# Substitutions in a minibinder against ribosomal protein uL18

Target, large ribosomal subunit protein uL18: MNKKLLRARRALKLRKKLYLLGSVRLVVYRSLRHMYAQIVSEDNCNVLVAASTTEKLIASKLRVTGNKEAAAVVGQVIAERAFKKGIVHVSFDRSGFKYHGRVQILAEYARQFGLKF

Starting minibinder, 72 residues: QELPGDVSAIKSPRLRRNAYFLQNVFNEAIEFLEEADDDDDEEDIEIGREARRVARRKFNRLMKHVDRLENQ

In silico complex, binder last:
């Protein structure tokens, strides 16, 4: 019976979520037209830093706001803003999206520009 | 058992997303705990209780913060 194996996998999933809840988190969100990133405090009440393609400053640098290039820019900007606030160590929260495509590119650029996760 | 408050009514998209994340953890913990209780599995019961407690505490704090910002 797979019952014991299935519950062990769910327990592992819950422990991972508990870890995320106890850390400063880089949270990413993606829509068809935009990329969003925010760094959330440990208590989940404060957004410490944010960057998204809905900002005029970021959108003006881009021809299209929903592609991999846009994700790269958001990743770079969130990391630069985090650095100015003294934030270096975060946990990455992909919000249920797969780690590939735009989500992966955002994460890679955030790391390149100074965030550690 | 359910978390108090209406997450869909939160005006700030950023705070609403945070609230949904906490609500999802709580709901997953409840389902996990119910199964662990049925099997009388002490280790899994502790995992479920811890997840439920932490998610509830952080959710309630967030909802108080939201209320202060959006209804005051």
């Amino acid at each position: 019976m797979n019952k014991k194996l299935l519950r062990a996998r769910r327990a592992l999933k819950l422990r991972k979520k508990l870890y995320l809840l106890g850390s400063v988190r880089l949270v990413v969100y993606r829509s068809l037209r935009h990329m969003y990133a925010q760094i959330v405090s440990e208590d989940n009440c404060n957004v410490l830093v944010a960057a998204s393609t809905t900002e005029k400053l970021i959108a003006s640098k881009l021809r299209v706001t929903g592609n991999k290039e846009a994700a790269a820019v958001v990743g770079q900007v969130i990391a630069e803003r985090a650095f100015k606030k003294g934030i270096v160590h975060v946990s990455f929260d992909r919000s249920g999206f797969k780690y590939h495509g735009r989500v992966q590119i955002l994460a890679e650029y955030a790391r390149q520009f100074g965030l550690k996760f | 058992q359910e978390l108090p408050g209406d997450v869909s009514a939160i005006k700030s998209p950023r705070l609403r997303r945070n609230a949904y994340f906490l609500q999802n953890v709580f709901n997953e913990a409840i389902e996990f705990l119910e199964e662990a209780d049925d099997d009388d599995d002490e280790e899994d019961i502790e995992i479920g209780r811890e997840a439920r407690r932490v998610a509830r505490r952080k959710f309630n704090r967030l909802m108080k913060h939201v209320d202060r910002l959006e209804n005051q």

The site included a helical stretch of the target bearing basic residues (K3, R7, R10, R15, K17) and nonpolar ones (A11, L14, L18, L21). It continued over target strand residues R25, Y29, Q38 and V40 and the loop from E42 to V47. The binder met this surface with two helices and the acidic loop joining them.

All structures were modelled, and computation rather than measurement determined whether a substitution was expected to strengthen, weaken or maintain binding. Each design was made from and compared with the current lead, initially the starting sequence.

## The nonpolar face of the target helix

I47→A, in binder helix 2, was predicted to be deleterious. The isoleucine had rested against target R15, and the alanine variant could not be placed reliably on the target. Arginine has a hydrocarbon stem that can support nonpolar packing, and a methyl group was probably too short to use it.

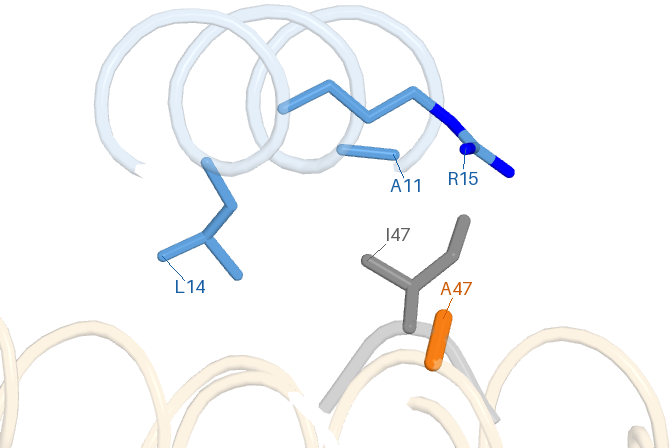
Binder I47→A with target A11, L14 and R15, showing the old side chain in gray, the new one in orange and target residues in blue. Throughout, dashed lines are the polar contacts of just the one model drawn; the text counts only contacts that most of the models share.

The prediction for A29→E, in binder helix 1, was also deleterious. The alanine had contacted target L14, but no dependable pose emerged with glutamate. A likely cause was the cost of drawing a charged group out of water to sit beside a leucine.

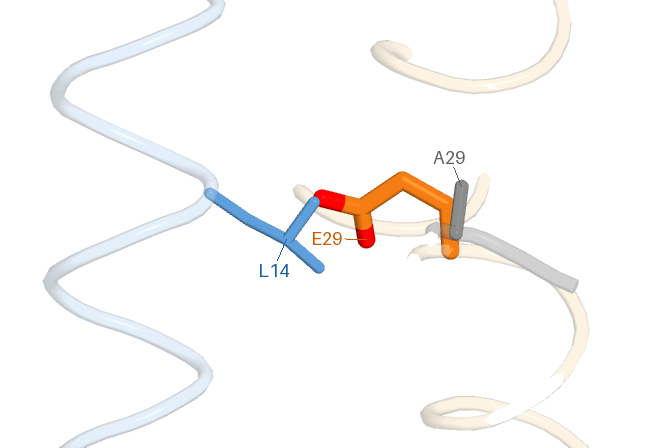
Binder A29→E beside target L14, overlaid on the earlier pose.

A design carrying I47→S was predicted to be deleterious as well, and its placement was uncertain. Serine, like alanine, is much shorter than isoleucine, so the two results together suggested that packing against target R15 needed a larger nonpolar side chain.

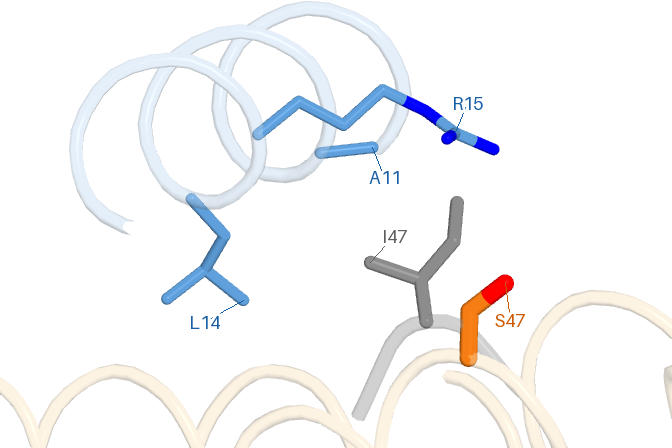
Binder I47→S with target A11, L14 and R15, overlaid on the earlier pose.

In binder helix 2, A51→I was predicted to be neutral, and alanine was retained. Whereas alanine had touched target L14 and L18, isoleucine met A11, L14 and R15, and the binder shifted. Binder N18, F21 and V25 gained packing on the target helix, while binder R14 left target Q38 and V47 and binder R17 left target Y29. The extra bulk appeared to trade one set of contacts for another.

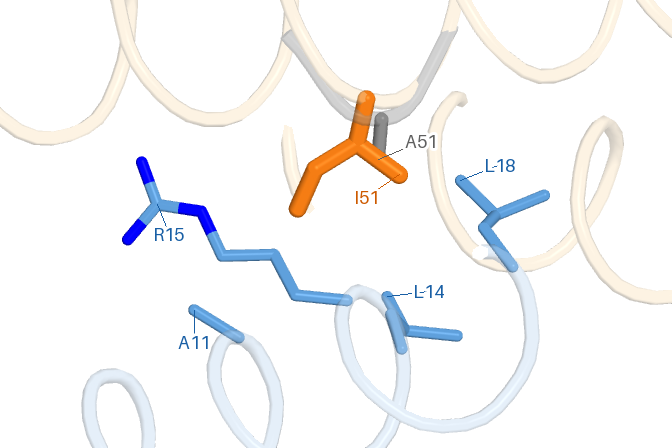
Binder A51→I with target A11, L14, R15 and L18, in the new pose.

## The acidic loop and the basic patch

D39→P, in the binder loop, was neutral in the prediction and was not carried forward. The aspartate had formed salt bridges with target K3 and R7, whereas proline made no persistent contact. Binder D44 also exchanged its salt bridge to target R7 for packing on target A11. The charge at position 39 seemed dispensable, perhaps because other acidic residues lay nearby.

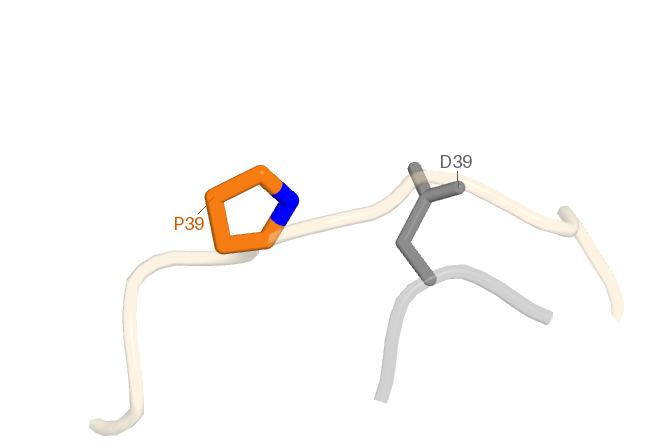
Binder D39→P, with no target residue near enough to be drawn.

Near the end of binder helix 1, E35→M was likewise predicted to be neutral, leaving the current lead unchanged. Glutamate had paired with target R7 and R10, which methionine only grazed. Binder D39 lost its contacts with target K3 and R7, but binder D40 formed a salt bridge to that arginine, possibly in compensation.

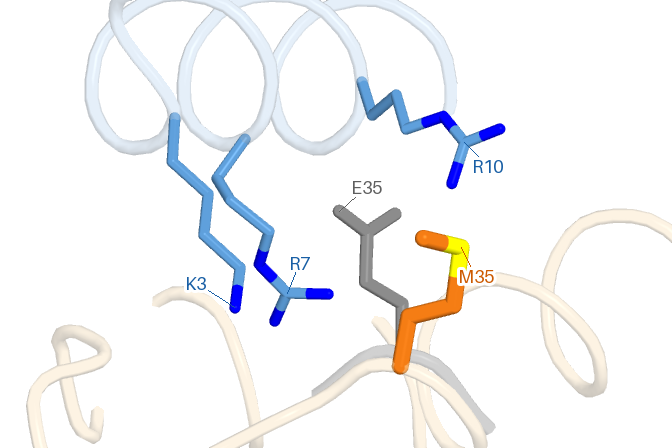
Binder E35→M with target K3, R7 and R10.

D39→E gave another neutral prediction and was not kept. Although it preserved the charge, glutamate did not maintain the aspartate's salt bridges to target K3 and R7. Binder D37 paired with target K3 instead, and target R7 lost its bridges to binder D41 and D44 while gaining contact with binder D40 and the E35 backbone. The loop appeared to have several comparable ways of meeting this patch.

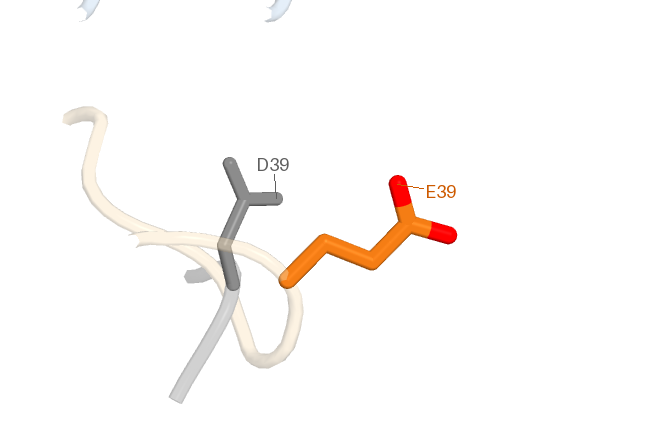
Binder D39→E, with no target residue within drawing range.

E35→W was predicted to be deleterious. It removed the carboxylate that had paired with target R7 and R10, and the modelled complex was too uncertain to reveal new contacts. Because uncharged methionine had been tolerated, the bulk and rigidity of the indole ring were likelier causes than the lost charge.

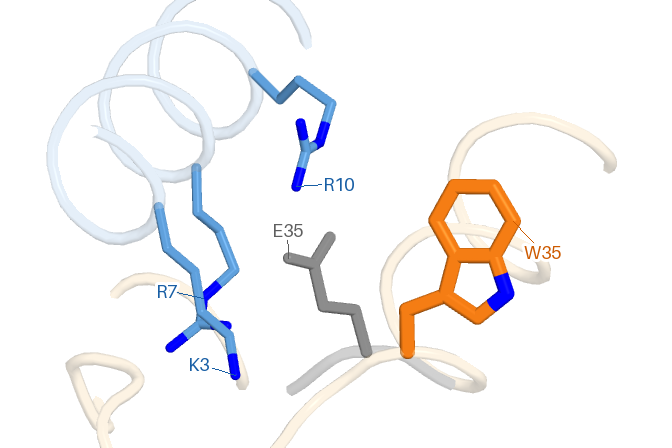
Binder E35→W with target K3, R7 and R10, overlaid on the earlier pose.

## Target L21 and the adjoining strands and loop

L22→I, in binder helix 1, was predicted to be strongly beneficial, and this design became the current lead. Both isomers packed against target L21 and N44. Elsewhere, binder E50 lost contact with target L18, and binder V54 with target L21. The β-branched side chain may have fitted better, but the contacts did not explain so large an effect.

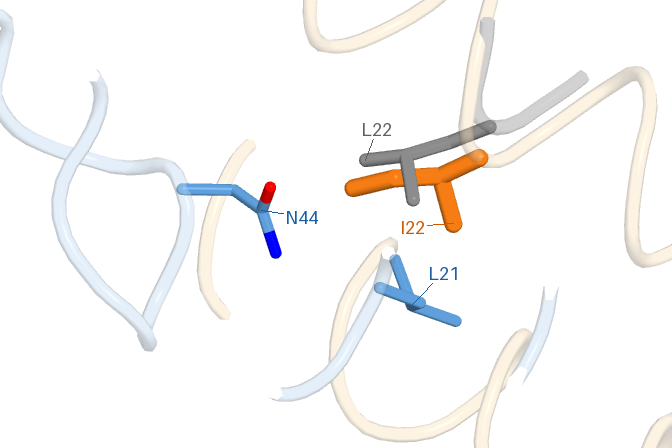
Binder L22→I with target L21 and N44.

Added to that design, R14→N was predicted to be beneficial and was carried forward. Early in binder helix 1, the arginine had lain against target Q38 and V47. Asparagine kept the valine contact and hydrogen-bonded to the glutamine, while binder L15 gained packing on target C45. A short amide plausibly made a better partner for the amide of target Q38.

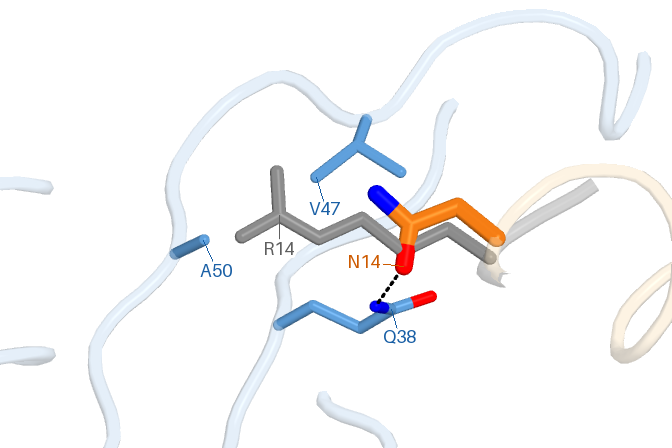
Binder R14→N with target Q38, V47 and A50.

For R61→F, in binder helix 2, the predicted effect was deleterious. In the current lead the arginine only brushed target D43 and C45, whereas phenylalanine packed against both. Closer contact may not have made up for replacing a positive charge with a nonpolar ring beside an aspartate.

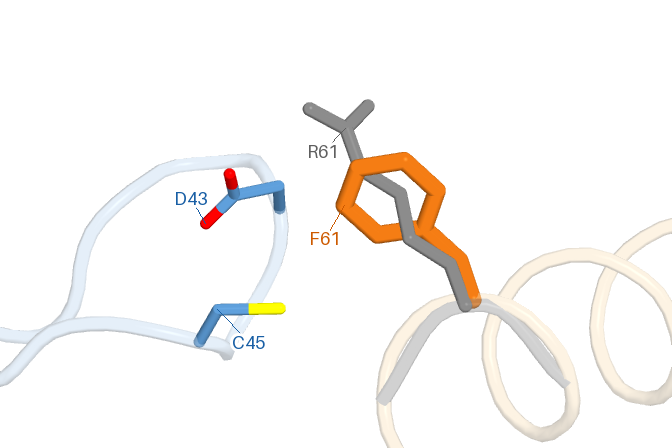
Binder R61→F with target D43 and C45.

N14→I was also predicted to be deleterious. Isoleucine still touched target V47 but could not supply the asparagine's hydrogen bond to target Q38. This supported the inference that the bond favored asparagine over both isoleucine and arginine.

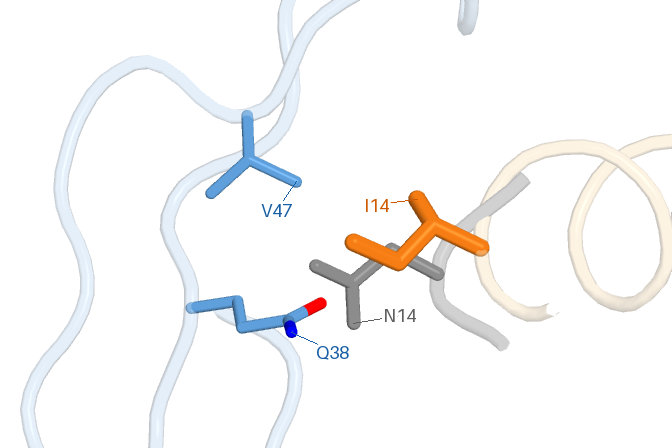
Binder N14→I with target Q38 and V47.

One turn along binder helix 1, N18→S was predicted to be neutral, so asparagine stayed. Serine preserved the hydrogen bond to the backbone of target N44 but gave up packing against that residue. A small hydrogen-bonding group apparently sufficed.

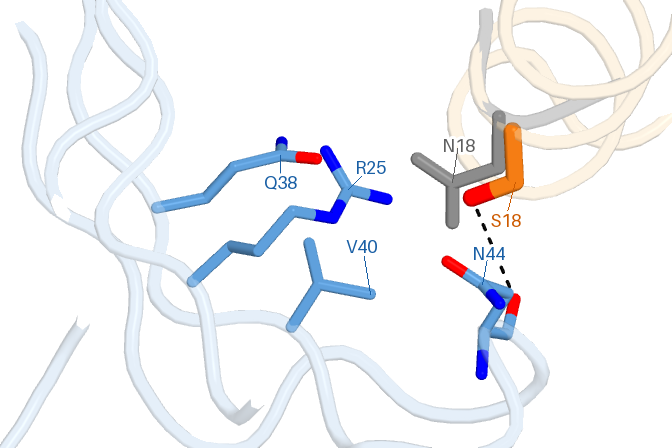
Binder N18→S with target R25, Q38, V40 and N44.

## Along the target helix

V25→W, in the middle of binder helix 1, was predicted to be strongly deleterious. Valine had made only glancing contact with target L14, K17 and L21 in the current lead, and tryptophan yielded no trustworthy pose. Light contact need not imply spare room, and the large ring probably crowded the apposed helices.

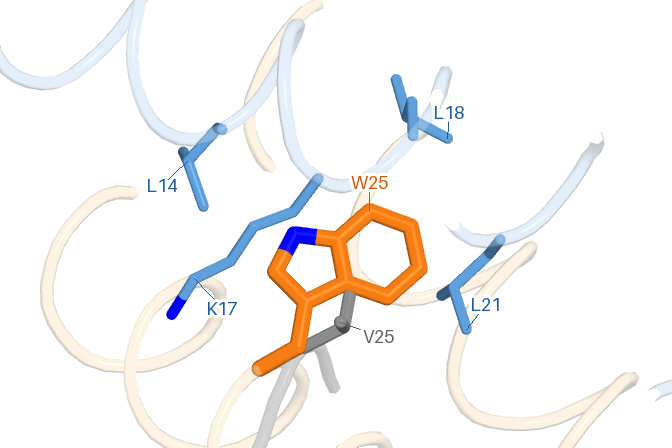
Binder V25→W with target L14, K17, L18 and L21, overlaid on the earlier pose.

The design with K58→R, in binder helix 2, was predicted to be deleterious. Lysine had packed on target L21 and hydrogen-bonded to the backbone of target E42. Arginine kept these interactions and added a bond to the target L21 backbone, so the contacts did not account for the decline.

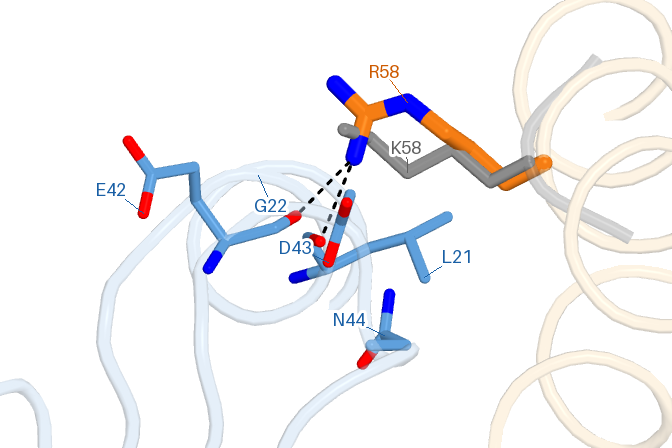
Binder K58→R with target L21, G22, E42, D43 and N44.

F32→Y, in binder helix 1, was predicted to be beneficial and joined the current lead. Tyrosine preserved the phenylalanine's packing against target R7, R10, A11 and L14, and a backbone hydrogen bond to R7 appeared. Binder D40 replaced D39 as a partner for that arginine, while binder D44 and E50 gained packing on target A11 and L18, respectively. The benefit may have come from these adjustments, since no bond could be assigned to the new hydroxyl.

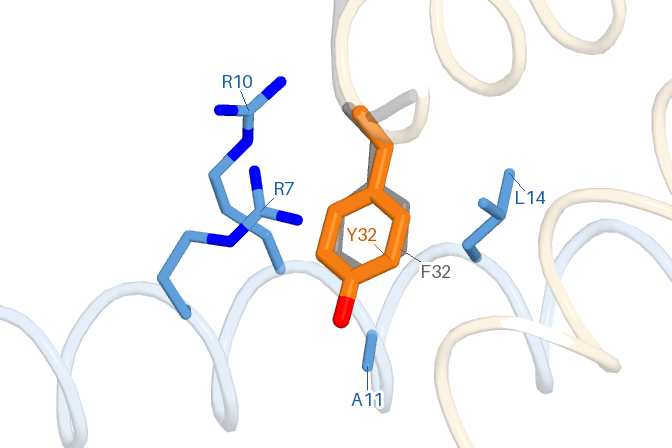
Binder F32→Y with target R7, R10, A11 and L14.

A29→W was predicted to be beneficial too, and was retained. Alanine had touched only target L14; tryptophan packed on target L14 and R15 and hydrogen-bonded to the L14 backbone. Binder E28 gained contact with target L14 and binder E31 paired with target R10, although binder E50, A51 and V54 lost some packing on the target leucines. The indole's broad surface and NH donor probably suited this spot, implying that the difficulty with glutamate had been charge rather than size.

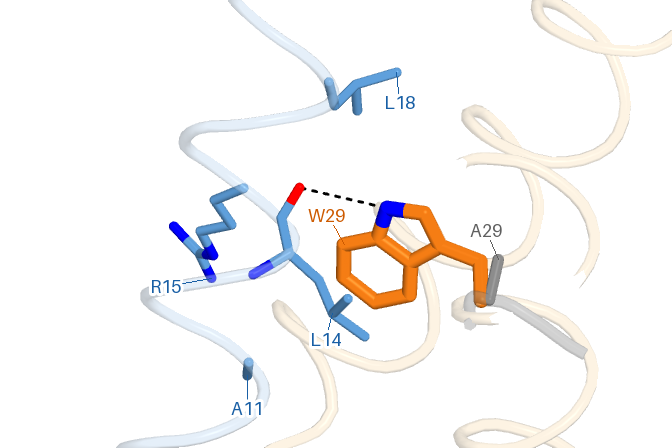
Binder A29→W with target A11, L14, R15 and L18.

## The interface as a whole

The best design overall combined R14→N, L22→I, A29→W and F32→Y. It had a confidently modelled interface and was predicted to bind far better than the starting binder.

Final sequence: QELPGDVSAIKSPNLRRNAYFIQNVFNEWIEYLEEADDDDDEEDIEIGREARRVARRKFNRLMKHVDRLENQ

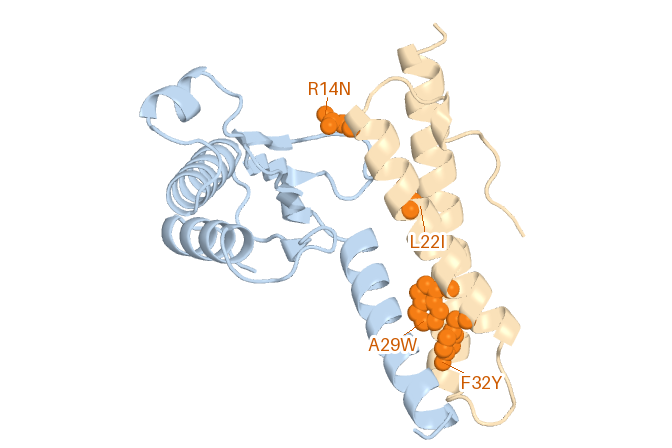
The final complex, with the target in pale blue, the binder in pale orange and the substituted side chains as orange spheres.

The predictions favored a binder that covered the target helix with well-fitted nonpolar and aromatic side chains. Isoleucine at binder position 22, against target L21 and N44, gave the largest predicted gain. Tryptophan at 29 and tyrosine at 32 covered the target from R7 to R15, while position 47 favored isoleucine over small residues. Toward the strands and loop, the preferred binder residues were polar: asparagine at 14 for target Q38, asparagine or serine at 18 for the target N44 backbone, and lysine at 58 for the target E42 backbone. Acidic residues faced the basic patch, although the charge at either 35 or 39 could be spared.

The predictions disfavored tryptophan at binder positions 25 and 35, glutamate at 29, isoleucine at 14, arginine at 58 and phenylalanine at 61. Added bulk or extra contacts alone did not ensure better predicted binding, which appeared to depend on matching each side chain to the local space and polarity of the target.